The target is a cupin type-2 domain-containing protein: MKPINVKEKFKSFKAQWSPHQIAVVDNMQVLLAKLKDEFVWHKHEQEDELFFVQKGTLEMHFRDSIEIVNQGEIIVVPKGVEHCPKTQNGEEVHVLLFEKLDTKHTGNVIDKKTKTHYPKI

The starting nanobody, numbered sequentially along its chain: QVQLQESGGGLVQPGGSLRLSCAASGFTFSKANMRWYRQAPGEEREFVAFINSSGDKTNYADSVKGRFTISRDNGKNTLYLQMNSLKPEDTAVYFCVATRPGEPDSWGQGTQVTVSS

A model of the two together, with the target as the first chain:
Amino acid sequence: MKPINVKEKFKSFKAQWSPHQIAVVDNMQVLLAKLKDEFVWHKHEQEDELFFVQKGTLEMHFRDSIEIVNQGEIIVVPKGVEHCPKTQNGEEVHVLLFEKLDTKHTGNVIDKKTKTHYPKI
Amino acid sequence: QVQLQESGGGLVQPGGSLRLSCAASGFTFSKANMRWYRQAPGEEREFVAFINSSGDKTNYADSVKGRFTISRDNGKNTLYLQMNSLKPEDTAVYFCVATRPGEPDSWGQGTQVTVSS
């Protein structure tokens, strides 16, 4: 087994809103994603989702609050909680995601950002 | 109804200071994140500064960092921008912007700042 350099893995792809798998831990996966502007409002009925900000500042919108997640901070979105990740001021934000392997959708919302399979890198 | 009213703009010499205020009403100010944007003639609106609802997290555009300070008084429903060491390139209309949970952004009407010798 070899260490994974997260910064180097971010250099291997450019696509925004496109999670890329870098590791599997038991029934969980570690994904990297580049975020810009805003996603769609969605929720995951059956799984929690951890966001760990690697670069930039994530603005996580919930229906009743807005949480600012700085570089080096995490936020866990519990299952069933509707949320919309956004970035500030047109900046690209790099996040590490930790979630169950079977997360293949944007929650209950269909749109062009929905992926059925995450690329491995 | 959401209302944001900017004030404190004016004409100032380079190197001078101004303090902008934004009086807010019609919503729960203490739950909103607040921003200042500016727009120079013929330009797109440009981010200036950000402050979260509790006031403990702030962010600034590189062009104003170290010279401008955003603050808020949740007891008075007022957002502030202290502008020091003003330069001609700071000349713009400055807008107060409120982001409420689950709502689109709300924009004020703006206040003119002119930095000229």

Every structure and binding outcome here comes from computer prediction, and none from experiment.

Problem: The starting nanobody is our template, the design each step builds on. What happens if we mutate its phenylalanine 50 to isoleucine in CDR2 and proline 101 to leucine in CDR3?

Solution: Predicted binding is about unchanged, and the template stays. Ile50 still rests on target Ile68, and Leu101 on target Asp64, Ser65 and Ile66. Elsewhere, new hydrogen bonds to target Asn70 and Asn89 may offset the loss of binder Arg35's salt bridge with target Glu59.

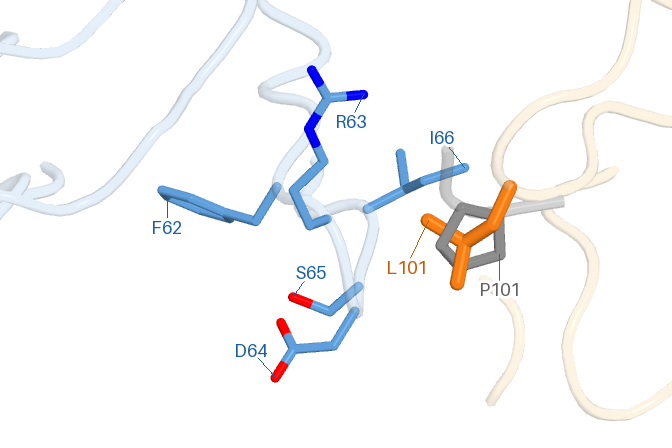
Proline 101 to leucine beside target Asp64, Ser65 and Ile66, with the old side chain gray, the new orange and the target blue. The close-ups each come from a single predicted structure, whose polar contacts are dashed; a bond that most other predictions lack is treated as absent in the text.

Problem: What about threonine 99 to proline and proline 101 to arginine, both in CDR3?

Solution: The variant is a poorer predicted binder. Thr99 only grazes target His61 and Ile66, while Pro101 lies against the target; afterward, no reliable pose emerges. Moving a rigid proline may reshape the loop.

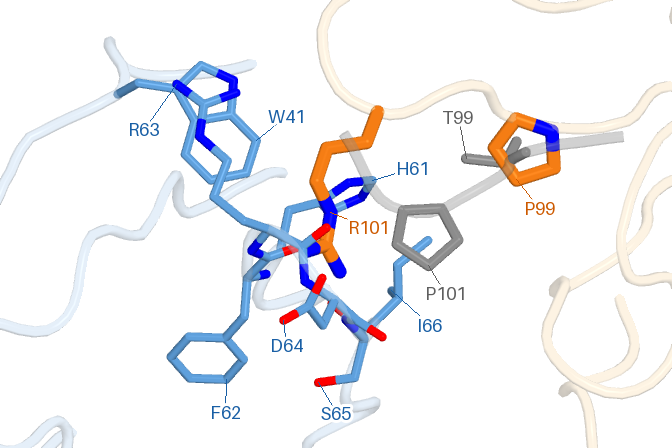
Threonine 99 to proline and proline 101 to arginine, overlaid on the template's pose near target His61 and Ile66.

Problem: Suppose proline 101 to arginine comes with phenylalanine 50 to tryptophan?

Solution: This pair is predicted to diminish binding. Larger side chains replace those touching target Ile68 and Asp64 to Ile66, and the docking becomes uncertain. Crowding is possible, but neither mutation is tested alone.

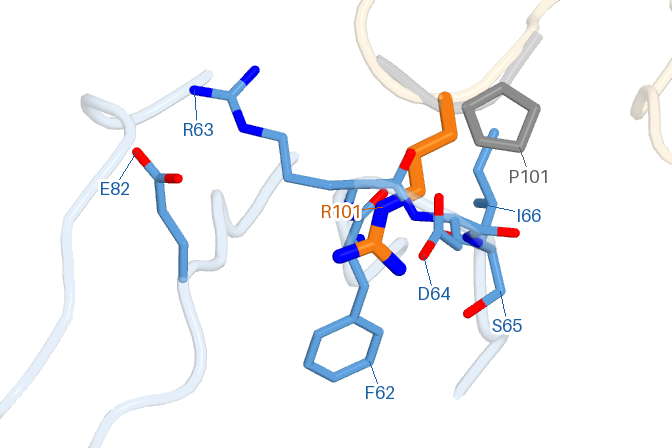
Proline 101 to arginine, overlaid on the template's pose near target Asp64, Ser65 and Ile66.

Problem: How does asparagine 59 to serine, in CDR2, fare with proline 101 to phenylalanine?

Solution: We expect a weaker binder, with no trustworthy pose. Asn59 hardly reaches target Gln88 and Asn89, so suspicion falls more on exchanging the compact, well-seated Pro101 for an aromatic ring.

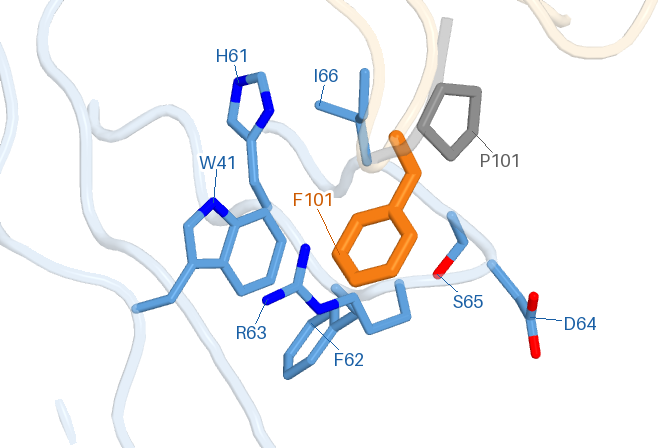
Proline 101 to phenylalanine, overlaid on the template's pose near target Trp41 and His61 to Ile66.

Problem: What does threonine 99 to leucine do alone?

Solution: It is predicted to diminish binding. Threonine's light touch on target His61 and Ile66 gives way to an unsettled complex. Leucine may be too large here, or the loop may depend on threonine's shape.

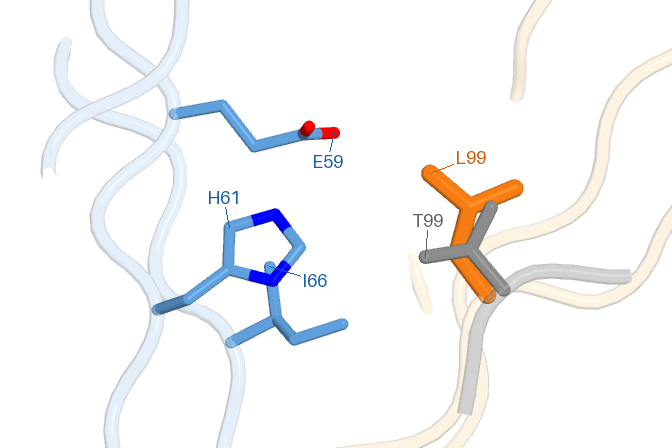
Threonine 99 to leucine near target Glu59, His61 and Ile66.

Problem: Can the binder take asparagine 52 to tyrosine in CDR2 and glycine 102 to leucine in CDR3?

Solution: The result is a poorer predicted binder. Asn52 skims target Ile68, and Gly102 skims target Trp41, Phe62 and Arg63. With both enlarged, no dependable pose remains, so a light contact need not mean spare room.

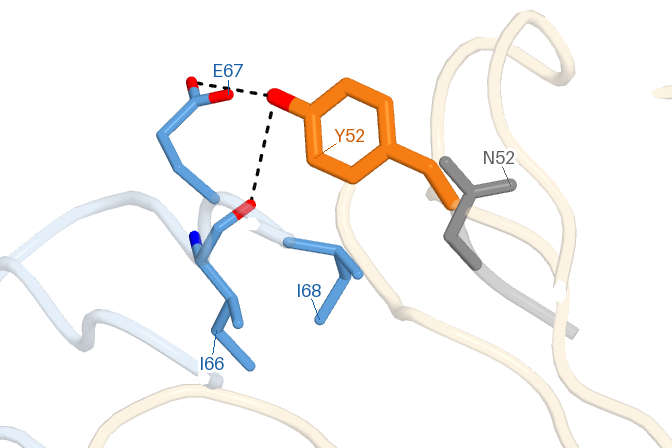
Asparagine 52 to tyrosine beside target Ile66, Glu67 and Ile68.

Problem: And asparagine 52 to glutamate with glycine 102 to threonine?

Solution: This variant is expected to be a weaker binder, with its placement unresolved. Glu52 would bring negative charge near target Glu67, and Thr102 would restrict a flexible backbone position. Either could matter.

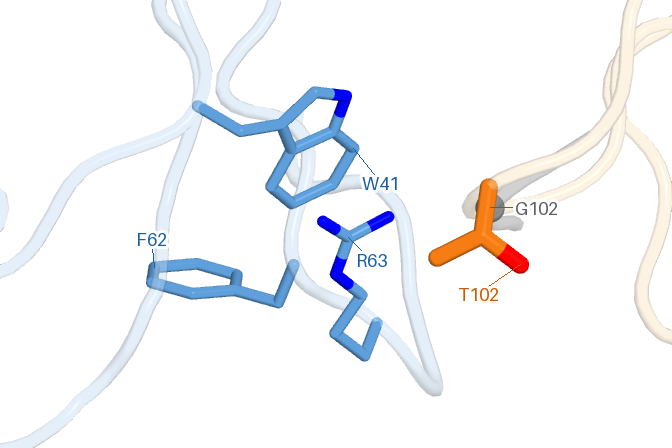
Glycine 102 to threonine, overlaid on the template's pose near target Trp41, Phe62 and Arg63.

Problem: What follows from phenylalanine 50 to leucine and proline 101 to asparagine?

Solution: Together they are predicted to diminish binding, leaving no clear pose. Leucine keeps a nonpolar group for target Ile68, whereas asparagine offers target Ile66 a polar amide in place of a hydrocarbon ring, perhaps the costlier exchange.

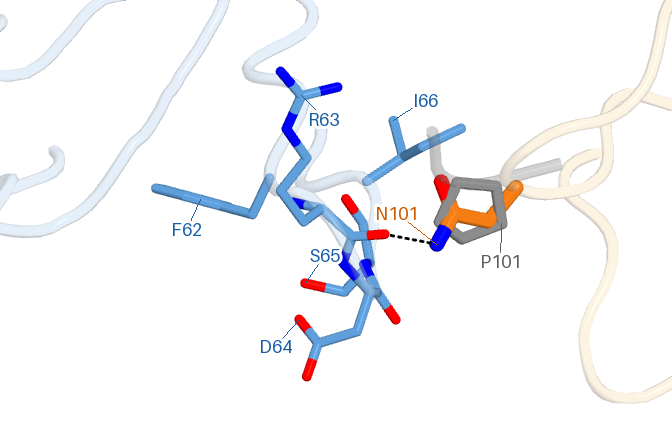
Proline 101 to asparagine beside target Asp64, Ser65 and Ile66.

Problem: What of lysine 31 to arginine, in CDR1, with asparagine 52 to aspartate?

Solution: The design is a poorer predicted binder and docks ambiguously. Lys31 has no stable contact to lose, and arginine keeps its charge. Asp52, like Glu52 earlier, may suit the acidic surroundings of target Ile68 badly.

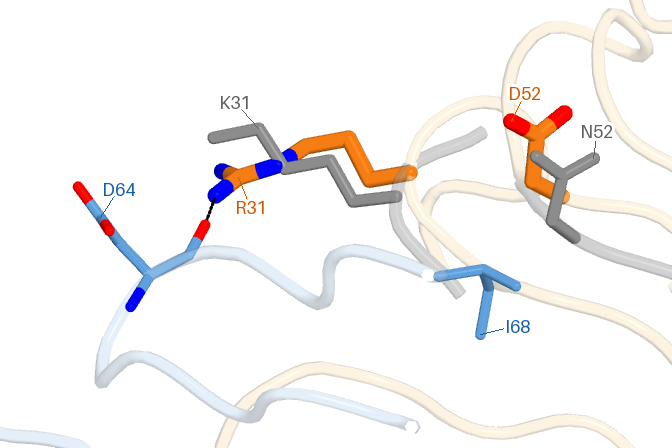
Lysine 31 to arginine and asparagine 52 to aspartate, with target Asp64 and Ile68.

Problem: Suppose we mutate lysine 57 to threonine, in CDR2, and proline 101 to serine?

Solution: A weaker binder is expected, without a credible pose. Lys57 lies along target Ile68, hydrogen-bonds to its backbone and forms a salt bridge with target Glu73. Threonine lacks that reach and charge, and serine gives up proline's ring.

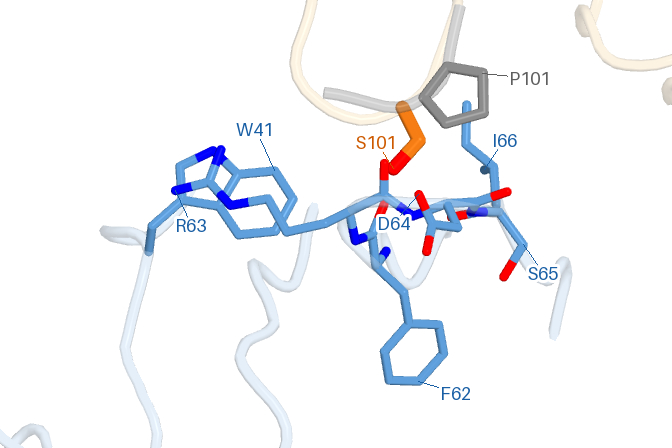
Proline 101 to serine, overlaid on the template's pose near target Asp64, Ser65 and Ile66.

Problem: What does asparagine 33 to leucine, in CDR1, do alone?

Solution: It is predicted to boost binding greatly, and the variant becomes the template. Asn33 touches only target Ile66, while Leu33 also reaches target Ile68 and Glu59. The two isoleucines project from the same face of a strand, and leucine probably covers this greasy patch better than an amide can.

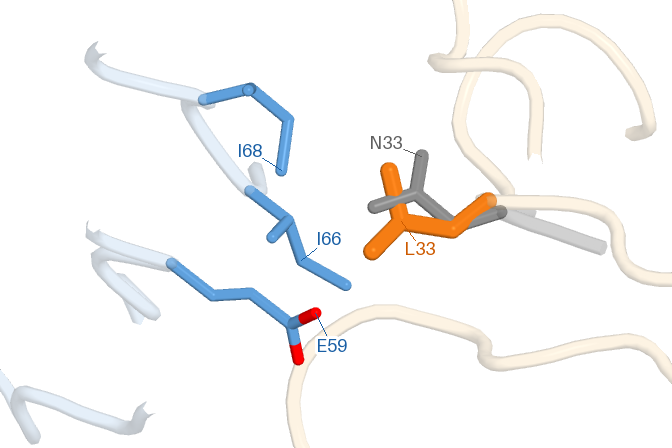
Asparagine 33 to leucine with target Glu59, Ile66 and Ile68.

Problem: With Leu33 in place, how do phenylalanine 50 to isoleucine and lysine 57 to arginine fare?

Solution: They give a far poorer predicted binder. Ile50 still meets target Ile68. Arg57 keeps the salt bridge with target Glu73 but loses both the packing and the backbone hydrogen bond at target Ile68. Since Ile50 was tolerated in the first step, arginine is the likelier cause: matching charge may not be enough.

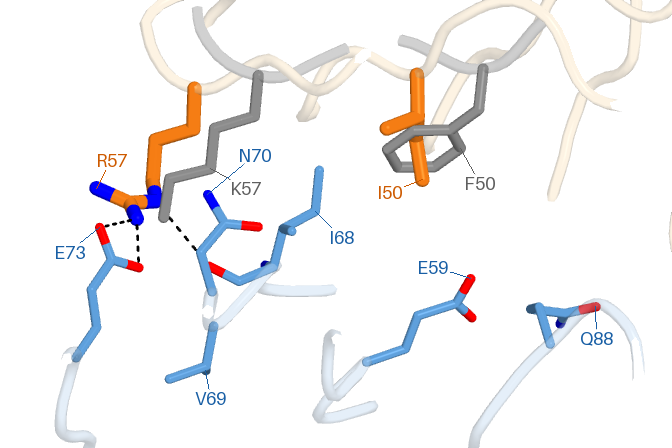
Phenylalanine 50 to isoleucine and lysine 57 to arginine near target Ile68 and Glu73.

Problem: What about arginine 100 to leucine and proline 101 to isoleucine, in CDR3?

Solution: The pair is predicted to diminish binding sharply, and no convincing pose survives. Arg100 only brushes target Ile66, but Pro101 sits against it. Added hydrophobicity apparently cannot make up for what this loop loses.

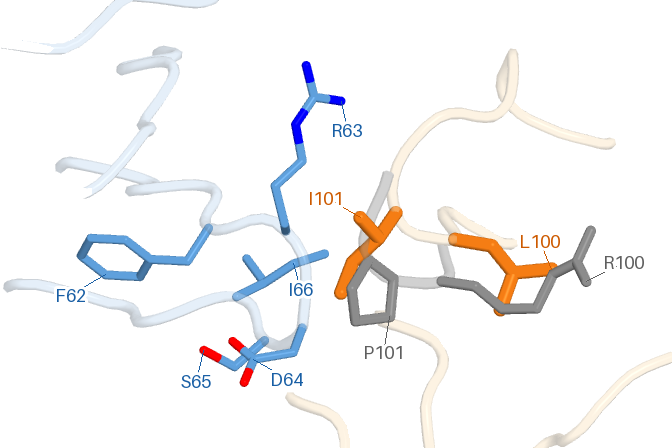
Arginine 100 to leucine and proline 101 to isoleucine beside target Asp64, Ser65 and Ile66.

Problem: How do leucine 33 to methionine and arginine 100 to tyrosine compare with the template?

Solution: Predicted binding is much the same, so the template stands. Met33 keeps target Glu59 and Ile66 but lets go of Ile68, and Tyr100 is as marginal to target Ile66 as arginine was. Another nonpolar chain seems acceptable at position 33.

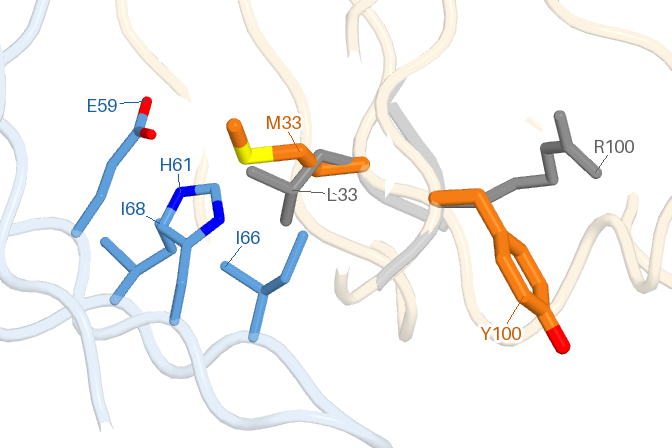
Leucine 33 to methionine and arginine 100 to tyrosine near target Glu59, Ile66 and Ile68.

Problem: What happens with phenylalanine 50 to glutamate and, in CDR3, glutamate 103 to glycine?

Solution: This is a better predicted binder, and both mutations enter the template. Glu50 still lies against target Ile68. Glu103 had no lasting contact, whereas Gly103's backbone hydrogen-bonds to target Lys86.

Other contacts shift too: binder Lys31, Asn52 and Ser53 engage target Asp64, Glu67 and Ser65, respectively, while some packing by binder Phe47, Lys57 and Pro101 disappears. Glycine's flexibility may let the binder resettle, but the credit cannot be divided.

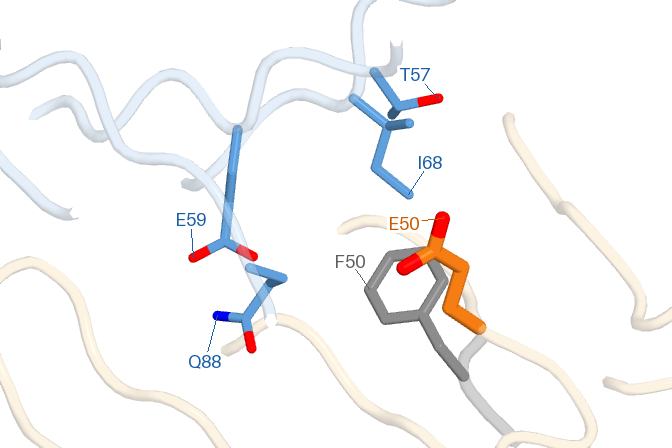
Phenylalanine 50 to glutamate near target Glu59, Ile68 and Gln88.

Problem: What do lysine 31 to asparagine and glycine 102 to valine do to this template?

Solution: The variant is expected to be a stronger binder and becomes the template. Asn31 stays against target Asp64, though without lysine's salt bridge. Val102 trades glycine's backbone hydrogen bond to target His61 for packing on target Trp41. Binder Pro101 takes over that bond and also reaches target Trp41, leaving Ser65.

Covering the aromatic ring plausibly outweighs the lost charge pair. Leucine and threonine at position 102 came with other partners on an earlier template, so they offer no clean comparison.

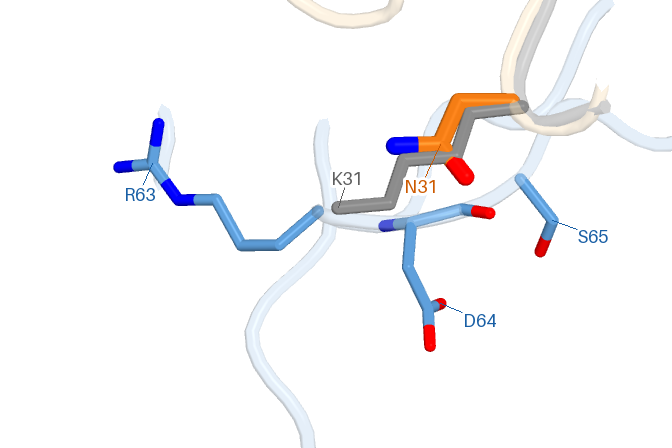
Lysine 31 to asparagine beside target Arg63, Asp64 and Ser65.

Problem: What about asparagine 31 to aspartate with aspartate 105 to serine, in CDR3?

Solution: We get a far poorer predicted binder with no reliable pose. Asp31 would face target Asp64, so repulsion is plausible. Asp105 scarcely meets target Gln88, though it might help shape its own loop.

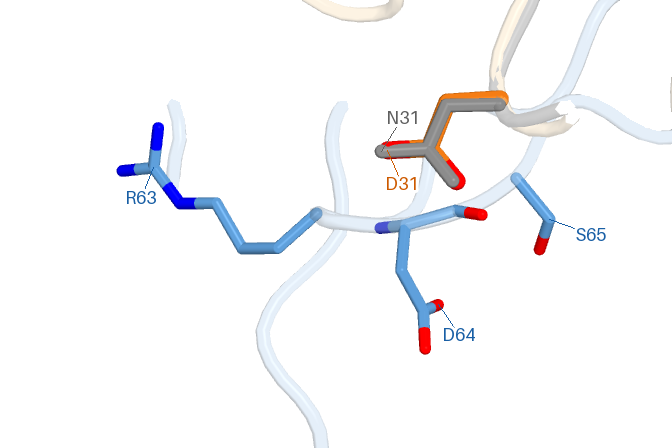
Asparagine 31 to aspartate, overlaid on the template's pose near target Arg63, Asp64 and Ser65.

The best design overall carries Asn31, Leu33, Glu50, Val102 and Gly103, and is a far better predicted binder than the start, with a confidently modelled interface: QVQLQESGGGLVQPGGSLRLSCAASGFTFSNALMRWYRQAPGEEREFVAEINSSGDKTNYADSVKGRFTISRDNGKNTLYLQMNSLKPEDTAVYFCVATRPVGPDSWGQGTQVTVSS

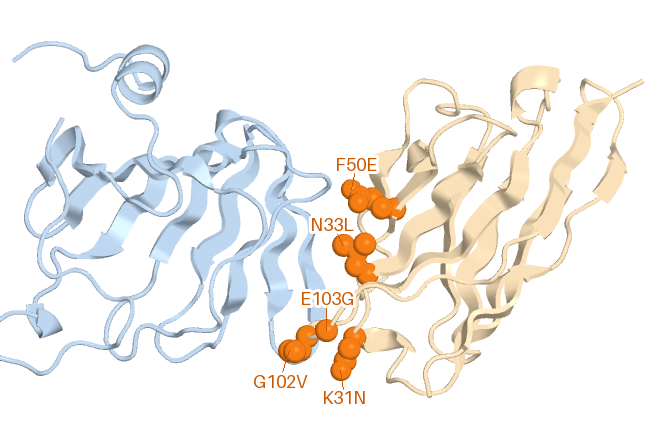
The final complex, with the target pale blue, the binder pale orange and the mutated side chains as orange spheres.

What does this target want? The predictions favor nonpolar cover for its Ile66 and Ile68, above all from leucine at binder position 33, and for its Trp41 from binder Pro101 and Val102. Around these, they favor binder Arg35 and Lys57 pairing with target Glu59 and Glu73, and binder Asn52, Ser53 and Asn59 hydrogen-bonding to target Glu67, the Ile66 backbone and Asn70, respectively. Binder position 50 needs no aromatic ring, at least when glutamate there comes with Gly103.

The predictions argue against leucine in place of binder Thr99. Less firmly, since these mutations came in pairs, they discourage acids at binder positions 31 and 52, replacing Lys57 even with arginine, and replacing Pro101, where leucine was the only substitute tried that was tolerated.